# Tuning an antibody against TonB, side chain by side chain

The target is TonB from Parashewanella hymeniacidonis, possibly a single domain of this energy transducer. The binding site combines exposed beta strands with neighbouring helices and loops, and the binder is an antibody Fv.

Target sequence: MPINAAGKFNQYWITEKDQQNTILTLKQRNLLQKHSVKVVATYLVDSNGNVYDVKITESNGEGLFAEKVKLSLQRRVYKPAKTNPNRQPVYNRSQAEFAINKK

Starting antibody: VH: EVQLVESGGGVVQPGGSLRLSCVASGFTFSNSGMNWVRQAPGKGLEWVAFVLFKNGFEYYAESVRGRFTISRDDSKNTVFLQMDSLRPEDTAIYYCAKTEVKGFFFFDNIVLDHWGQGTLVTVSS VL: QSALTQPASVSGSPGQSITISCTGTSSDIGGYSDVSWYRQHPGEAPKAIIFDDSRRLSGISNRFSGSKFGNTASLTISGLQAEDEADYYCAAYLGFGRWLFGGGTKVTVL

This is the structural model for those sequences.
């Protein structure tokens, strides 16, 4: 049974792989010229350290950044912390912030 | 060992200018957002400014917006605070502090995890 | 300009537990997990002790615990010791590099 670790996540899982696609589409770049974007997502880390059930819970990005955030989190791999020998599945939260250089 | 060393504080008259520097070592400077946080004598902490990358993403407290400019030079592992139009209420110890950024856009473990010892700015007539 | 609300002072005897409250709004503390706590001994720079509401930084005693409920975060120090006498600040991360600090709490060990 997955649990909500609420602020205790690193007692269960530690990031092993975290790959991020930095390439922006034209629509994404155009929105960032207008304002910065914040996207908050929740997700499950399963007993193998893989990410599932990614849900966007907050965004001012007009939906343009949801796929980028979801794919980046789905590619993330965790390993169990020493304090998690039983590989307890847990929910986690991540916050993505996007902006571009002013020039 | 992570170190942040501030310099450039001093005594100035109202309306004057100062430029603070913070030299960093012991970590990958380009992976960090850099902050200035100040503390007036006998008072609490007040966030002042933040810079994420060498060419942008500067944010300022409303009390200093338009008067202060934060910048960074990654080739010298240094963050700067240019303070113009100084007022007596800007009198404070100014601390440099850092936070980690994962890759380009995740801020999962947000904390001012290392602080310098501060540099004193006194604005008096 | 407005700070998070902390009590001005809290005191306790050695070995006791104390709790420092930090109250904000639904737009900061009441939102997502971004609260951190800083300890400042007299004449020294602040040092981070708690982040992400309840996670201790490396080297910080398990006597320090953090929690959050609604618009209020709390720092609890159990087994109070003389070295815990310091000023304690909460902070909320508002996004895009911005921070909002509490007014600070002076902890006195009697």
């Amino acid at each position: 049974m997955p649990i909500n670790a609420a602020g205790k996540f690193n007692q269960y899982w530690i990031t092993e792989k975290d790959q991020q696609n930095t390439i922006l589409t034209l629509k994404q770049r155009n929105l960032l010229q207008k304002h910065s974007v914040k996207v908050v997502a929740t997700y499950l880390v399963d007993s193998n350290g893989n990410v599932y059930d990614v849900k966007i819970t907050e965004s001012n990005g007009e939906g343009l950044f949801a796929e980028k955030v979801k794919l980046s989190l789905q590619r993330r791999v965790y390993k169990p912390a020493k304090t998690n020998p039983n590989r307890q599945p847990v929910y986690n939260r991540s916050q993505a912030e996007f902006a571009i250089n002013k020039k | 060992e992570v170190q942040l060393v501030e310099s450039g504080g001093g005594v100035v008259q109202p309306g004057g200018s100062l430029r603070l520097s913070c030299v960093a070592s012991g970590f990958t400077f380009s992976n960090s957002g850099m902050n200035w946080v100040r503390q007036a004598p006998g008072k609490g902490l007040e966030w002042v400014a933040f810079v994420l990358f060498k060419n942008g993403f500067e944010y300022y407290a409303e009390s200093v917006r338009g008067r202060f400019t934060i910048s960074r030079d990654d080739s010298k592992n240094t963050v700067f605070l240019q303070m113009d139009s100084l007022r007596p209420e800007d009198t404070a110890i100014y601390y440099c502090a850092k936070t980690e950024v994962k890759g380009f856009f995740f801020f999962d473990n947000i904390v001012l995890d290392h602080w310098g010892q501060g540099t004193l700015v006194t604005v008096s007539s | 300009q407005s700070a998070l609300t902390q009590p001005a002072s809290v005191s306790g005897s050695p070995g006791q537990s104390i709790t420092i409250s930090c109250t904000g709004t639904s737009s900061d503390i009441g939102g997502y997990s971004d609260v951190s706590w800083y300890r400042q001994h007299p004449g020294e720079a602040p040092k981070a002790i708690i982040f992400d509401d309840s996670r201790r930084l490396s080297g910080i005693s398990n006597r320090f615990s953090g929690s959050k409920f609604g618009n209020t975060a709390s720092l609890t120090i159990s087994g109070l010791q003389a070295e815990d006498e310091a000023d304690y600040y909460c902070a909320a991360y508002l996004g895009f590099g911005r921070w909002l600090f509490g007014g600070g709490t002076k902890v006195t060990v009697l």

All structures here are computed, as is every verdict on whether binding strengthens, weakens or holds steady. Antibody residues are marked heavy or light and numbered sequentially along each chain. Each variant is compared with the parent sequence, the best design up to that point.

## The CDR3 loops and their neighbours

What happens on changing light phenylalanine 96 to aspartate? This CDR-L3 ring lies against target Ser36, Val37, Lys38 and Glu97, and its backbone hydrogen-bonds to Glu97.

Prediction: A large loss, with no reliable bound structure. Aspartate removes a broad nonpolar surface and probably brings a repelling charge close to target Glu97.

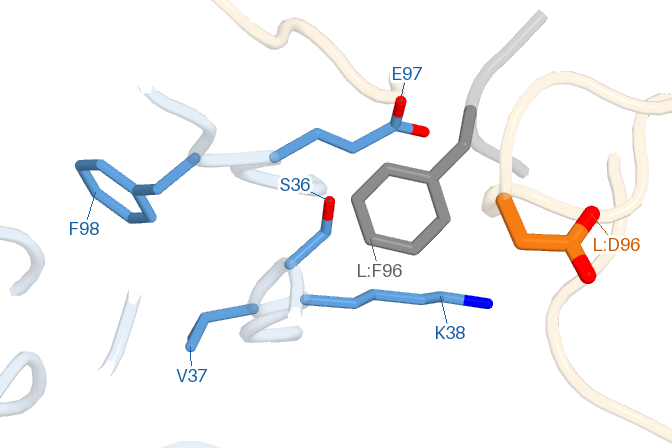
Light phenylalanine 96 to aspartate, overlaid on the parent pose by target Ser36, Lys38 and Glu97, with the old side chain gray, the new one orange and target residues blue. The close-ups each come from a single predicted structure, whose polar contacts are dashed; the text goes by what most predictions agree on, which may be fewer bonds.

How does heavy glycine 103 to tyrosine fare? This CDR-H3 glycine only grazes target Gln20.

Prediction: Binding is essentially unchanged, and the parent stays. Tyrosine brushes target Ala99 and Ile100, while neighbours lose contacts with Gln20 and Glu97. The ring seems to fit without adding much.

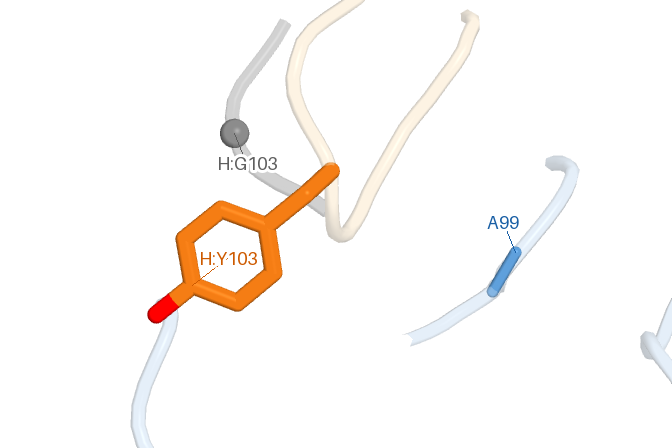
Heavy glycine 103 to tyrosine near target Ala99, with the parent overlaid on the new pose.

What about heavy phenylalanine 106 to tyrosine? This CDR-H3 ring rests among target Gln20, Ser72, Leu73, Ser94 and Ala96.

Prediction: The variant is expected to bind worse, and its placement is uncertain. The added hydroxyl may be awkward to bury near target Leu73 and Ala96.

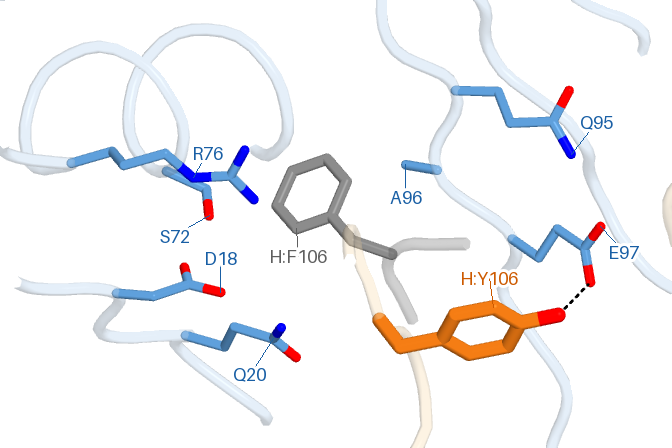
Heavy phenylalanine 106 to tyrosine, with target Gln20, Ser72, Arg76 and Ala96.

What if heavy phenylalanine 106 to serine, light arginine 55 to serine and light phenylalanine 96 to asparagine come together? The rings make the contacts described above, and the CDR-L2 arginine leans on target Asn10.

Prediction: Computed affinity falls steeply, and no dependable pose emerges. Shrinking three contacting side chains likely costs too much packing, though the blame cannot be divided.

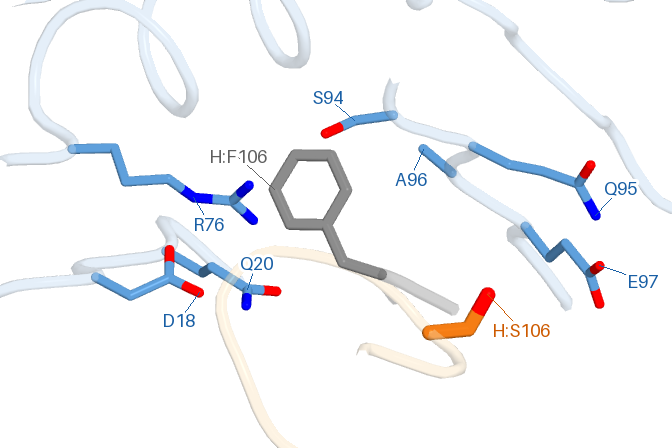
Heavy phenylalanine 106 to serine, overlaid on the parent pose near target Gln20, Ser94 and Ala96.

Taken alone, what does light arginine 55 to glutamate do? The arginine's contact is target Asn10.

Prediction: A loss, with the binding geometry unresolved. The shorter, oppositely charged side chain may cover this target loop and helix less well.

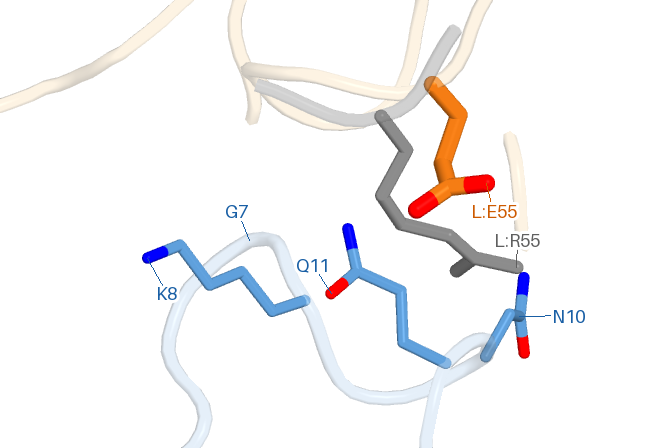
Light arginine 55 to glutamate, beside target Gly7, Lys8, Asn10 and Gln11.

How does light phenylalanine 96 to arginine compare? The ring spans target Ser36 to Lys38 and Glu97.

Prediction: Modelled binding weakens, without a trustworthy pose. Arginine could in principle pair with target Glu97, but like aspartate it is charged, and this spot appears to prefer a nonpolar ring.

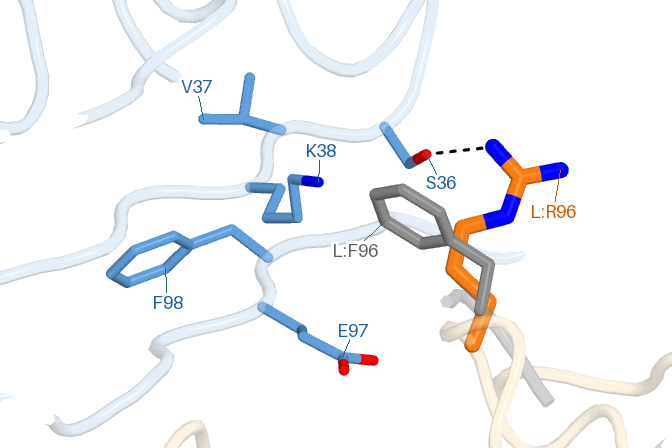
Light phenylalanine 96 to arginine, with target Ser36, Val37, Lys38 and Glu97.

What follows from light tyrosine 93 to phenylalanine? This CDR-L3 tyrosine both touches and hydrogen-bonds to target Glu97.

Prediction: Expected affinity drops, and the complex is poorly defined. Only the hydroxyl is removed, which suggests that its hydrogen bond matters.

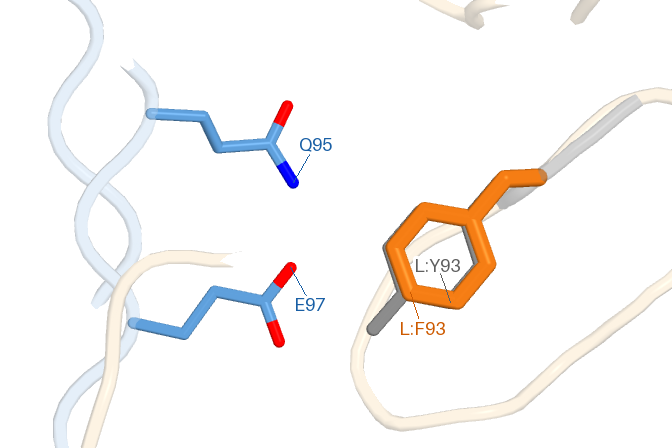
Light tyrosine 93 to phenylalanine, overlaid on the parent pose by target Gln95 and Glu97.

## Heavy CDR2 and the CDR3 tip

What is the effect of heavy glycine 56 to glutamate? This CDR-H2 glycine just reaches target Asn101.

Prediction: The variant is predicted to bind worse, with no settled pose. So faint a contact explains little, though the loop may need glycine's flexibility.

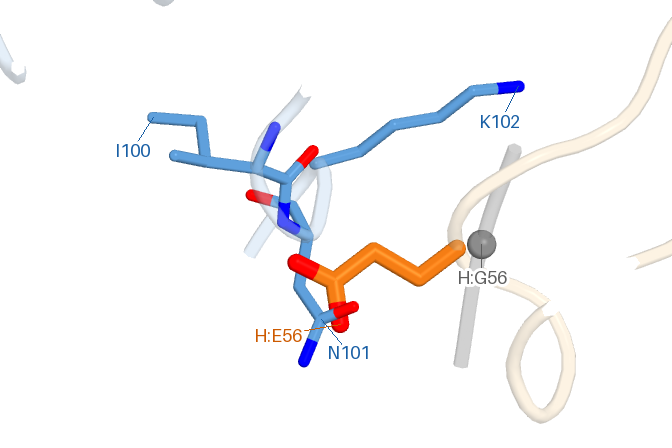
Heavy glycine 56 to glutamate, overlaid on the parent pose near target Ile100, Asn101 and Lys102.

And heavy tyrosine 59 to arginine? This CDR-H2 tyrosine hydrogen-bonds to target Ser36.

Prediction: A large gain, making this the new parent sequence. Arginine holds no lasting target contact, but CDR-H3 rearranges. Heavy Phe107 gains target Leu73 and Arg76, heavy Phe106 trades Gln20 and Ser72 for Glu97, and heavy Lys102 loses its bond to Gln20. The benefit may be indirect, and the contacts do not establish its cause.

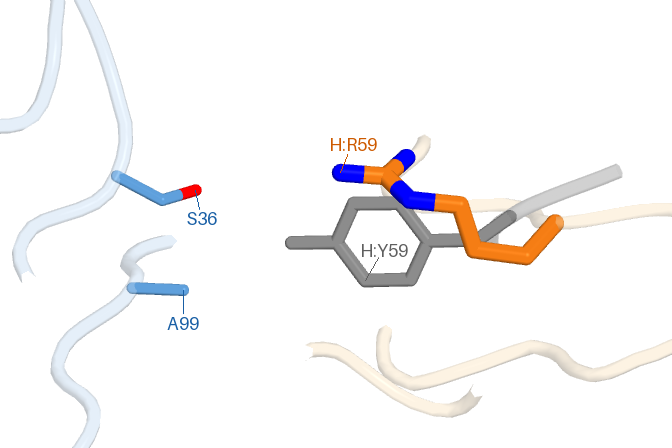
Heavy tyrosine 59 to arginine, with target Ser36 and Ala99.

How do heavy glycine 103 to isoleucine, phenylalanine 106 to tryptophan and phenylalanine 107 to tyrosine fare together? In this parent, Gly103 skims target Thr22, Phe106 meets Glu97, and Phe107 covers Val69, Leu73, Arg76 and Ser94 to Ala96.

Prediction: Computed affinity rises, and all three mutations carry forward. The pose shifts. Heavy Ile103 nestles against target Leu24 and Ile100 and pairs its backbone with Ala99. Heavy Trp106 takes over Phe107's patch and hydrogen-bonds to Ser72. Heavy Tyr107 lies along Lys38, Gln95 and Glu97, bonding to the Gln95 backbone and to Glu97.

Heavy Phe104 also picks up target Gln20, Ser72 and Ala96, while Phe105 and Asp108 shed contacts. Fuller nonpolar packing and backbone pairing plausibly help, but no single mutation can take the credit.

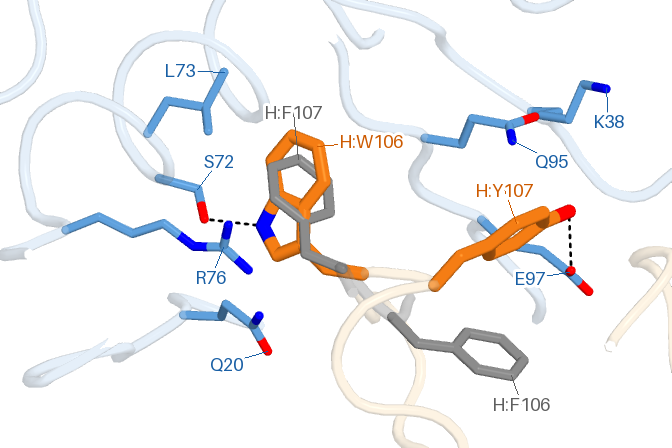
Heavy phenylalanine 106 to tryptophan and phenylalanine 107 to tyrosine, with target Lys38, Ser72, Leu73, Arg76, Gln95 and Glu97.

## The light loops and the flanks of heavy CDR3

What comes of light aspartate 52 to glutamate? This CDR-L2 residue makes glancing contact with target Asn10.

Prediction: A large loss. Glutamate finds no stable partner and the pose moves, pulling heavy Ile103 off target Leu24 and heavy Phe104 off Gln20 and Ser72, despite new contacts elsewhere. The charge is unchanged, so side-chain size may be the problem.

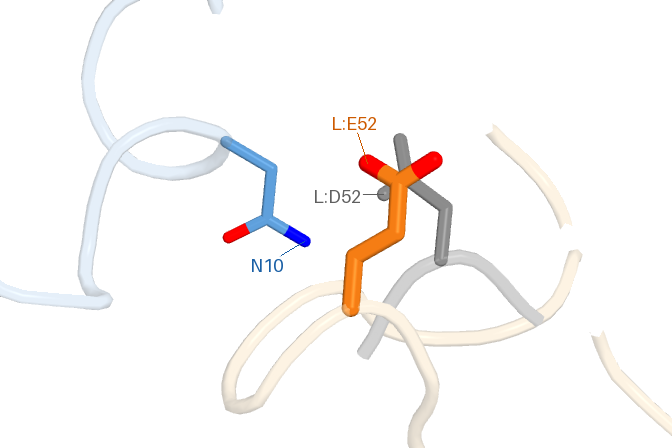
Light aspartate 52 to glutamate, near target Asn10.

Where does light phenylalanine 96 to tyrosine lead? The ring still sits against target Ser36 to Lys38 and Glu97.

Prediction: The variant is expected to bind far worse and cannot be placed reliably. Even one hydroxyl seems too much polarity or bulk here.

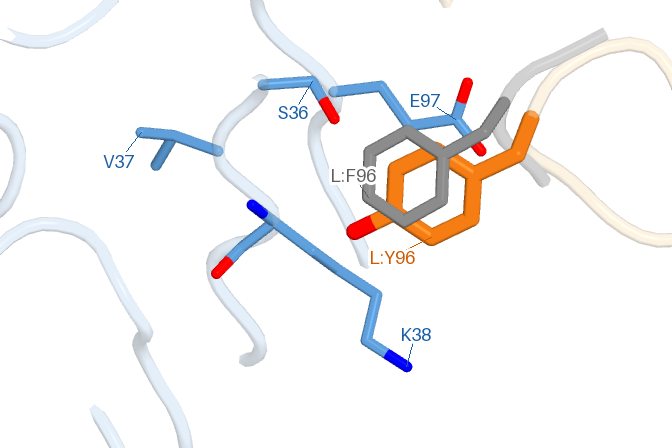
Light phenylalanine 96 to tyrosine, with target Ser36, Val37, Lys38 and Glu97.

What about heavy aspartate 108 to asparagine? This CDR-H3 aspartate forms a salt bridge with target Arg76.

Prediction: A gain, and the variant becomes the parent sequence. Asparagine gives up the bridge and merely brushes target Thr15. Heavy Trp106 loses Val69 and its Ser72 bond, and heavy Asn109 loses its bond to Asp18. These losses do not explain the result, though a neutral amide may cost less to shield from water.

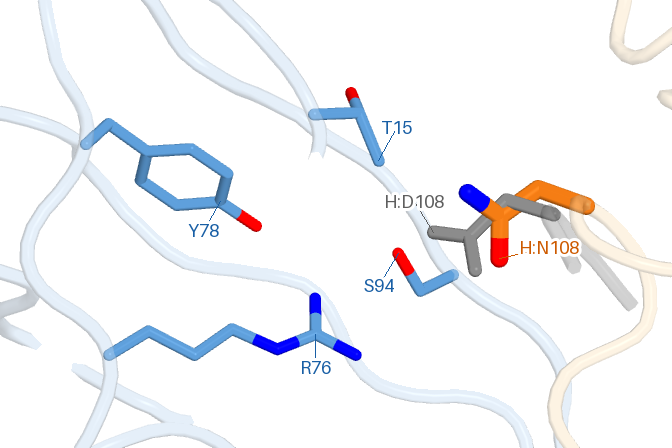
Heavy aspartate 108 to asparagine, with target Thr15, Arg76, Tyr78 and Ser94.

How does heavy valine 101 to phenylalanine turn out? This CDR-H3 valine has no persistent target contact.

Prediction: Modelled affinity falls sharply. Yet the ring reaches target Ala99, and heavy Trp106 regains Val69 and the Ser72 bond. The contacts offer no explanation; perhaps the bulk strains the loop.

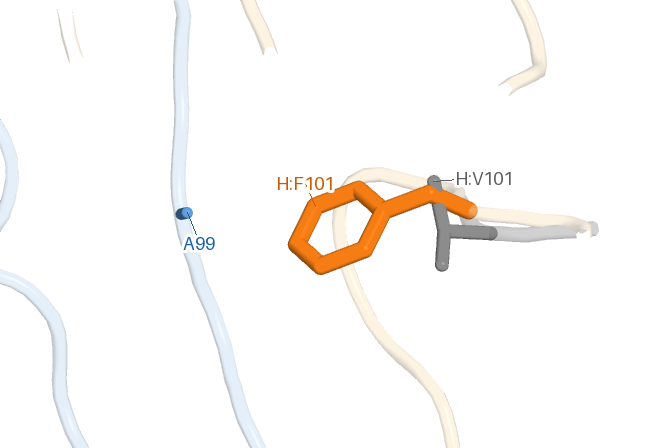
Heavy valine 101 to phenylalanine, beside target Ala99.

What does light aspartate 53 to isoleucine change? This CDR-L2 aspartate lightly touches target Gly7.

Prediction: The variant is predicted to bind much worse. Isoleucine makes no consistent contact. Light Tyr32 gains target Gln95, but light Arg55 loses Thr15 and heavy Tyr107 loses Ala96. A branched, nonpolar residue may unsettle this polar loop.

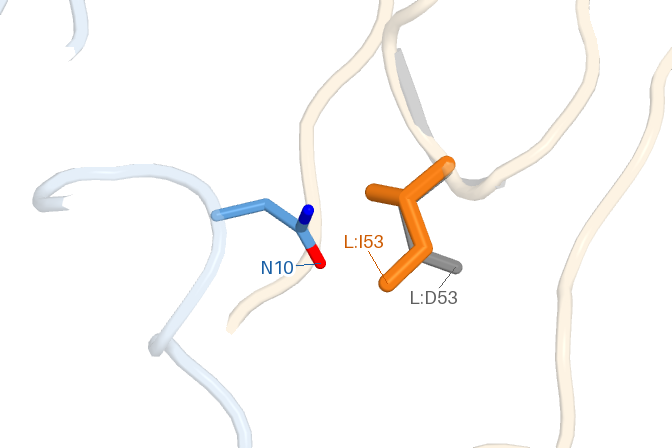
Light aspartate 53 to isoleucine near target Asn10, with the parent overlaid on the new pose.

What happens with heavy threonine 99 to valine? This residue at the base of CDR-H3 has no regular target partner.

Prediction: Little changes, so the parent is kept. Valine also stays clear of the target, and its similar shape probably preserves the loop. The heavy Lys54 backbone gains a hydrogen bond to target Asn101, while light Asp52 loses one to Asn10.

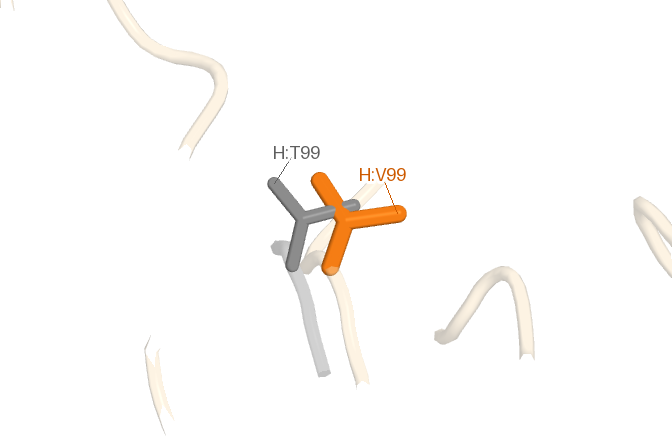
Heavy threonine 99 to valine, with no target residue near enough to show.

And light aspartate 52 to phenylalanine? In this parent, the aspartate hydrogen-bonds to target Asn10 through both backbone and side chain.

Prediction: A large loss. The ring touches target Asn10 without those bonds, heavy Ile103 loses Leu24, and light Arg55 loses Thr15. As with glutamate, a larger residue seems to disturb the fit well beyond its own position.

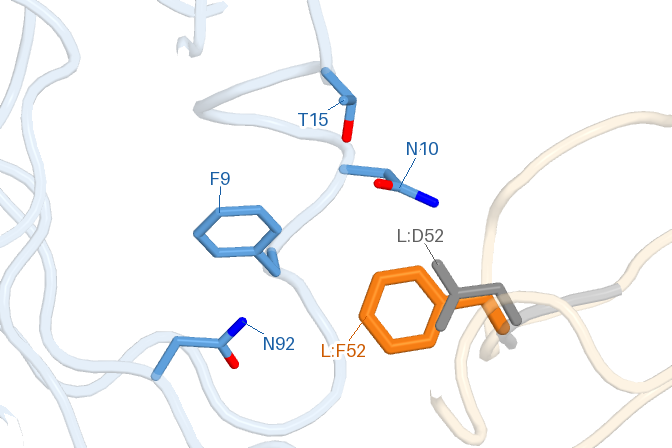
Light aspartate 52 to phenylalanine, with target Phe9, Asn10, Thr15 and Asn92.

## What TonB wants from a binder

The best design carries five heavy-chain mutations: tyrosine 59 to arginine, glycine 103 to isoleucine, phenylalanine 106 to tryptophan, phenylalanine 107 to tyrosine and aspartate 108 to asparagine. It is predicted to bind far better than the start, with a confidently modelled interface.

Final antibody: VH: EVQLVESGGGVVQPGGSLRLSCVASGFTFSNSGMNWVRQAPGKGLEWVAFVLFKNGFERYAESVRGRFTISRDDSKNTVFLQMDSLRPEDTAIYYCAKTEVKIFFWYNNIVLDHWGQGTLVTVSS VL: QSALTQPASVSGSPGQSITISCTGTSSDIGGYSDVSWYRQHPGEAPKAIIFDDSRRLSGISNRFSGSKFGNTASLTISGLQAEDEADYYCAAYLGFGRWLFGGGTKVTVL

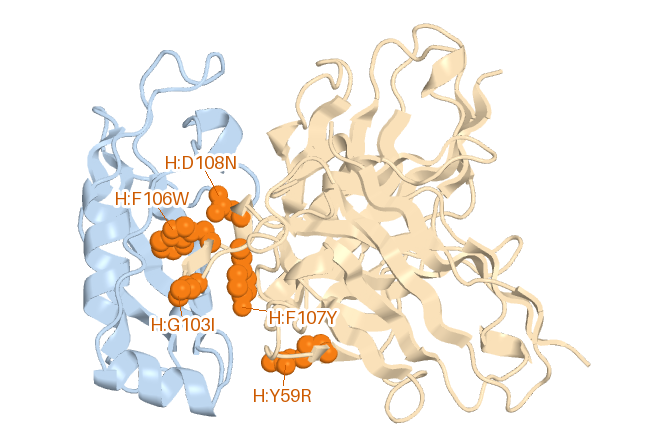
The final complex, with the target pale blue, the antibody pale orange and the mutated side chains as orange spheres.

The predictions favor a nonpolar, largely aromatic CDR-H3 tip running along the target strand from Gln95 to Ala99. Heavy Ile103, Phe105 and Tyr107 make backbone hydrogen bonds to that strand, while Phe104 and Trp106 bridge it to the helix bearing Ser72 and Leu73. Heavy Phe53 and Phe57 cover the Ala99 end. Arginine is preferred at heavy 59 and asparagine at heavy 108, for reasons that remain unclear.

On the light chain, the predictions favor plain phenylalanine at 96 and a tyrosine hydroxyl at 93, both facing target Glu97. Near target Asn10, they favor short aspartates at 52 and 53 and arginine at 55.

They argue against charge or a hydroxyl at light 96, extra bulk at light 52 or heavy 101, glutamate at heavy 56 or light 55, and tyrosine alone at heavy 106. They also warn against judging by contacts alone, since predicted affinity here can rise as a salt bridge disappears and fall as packing grows.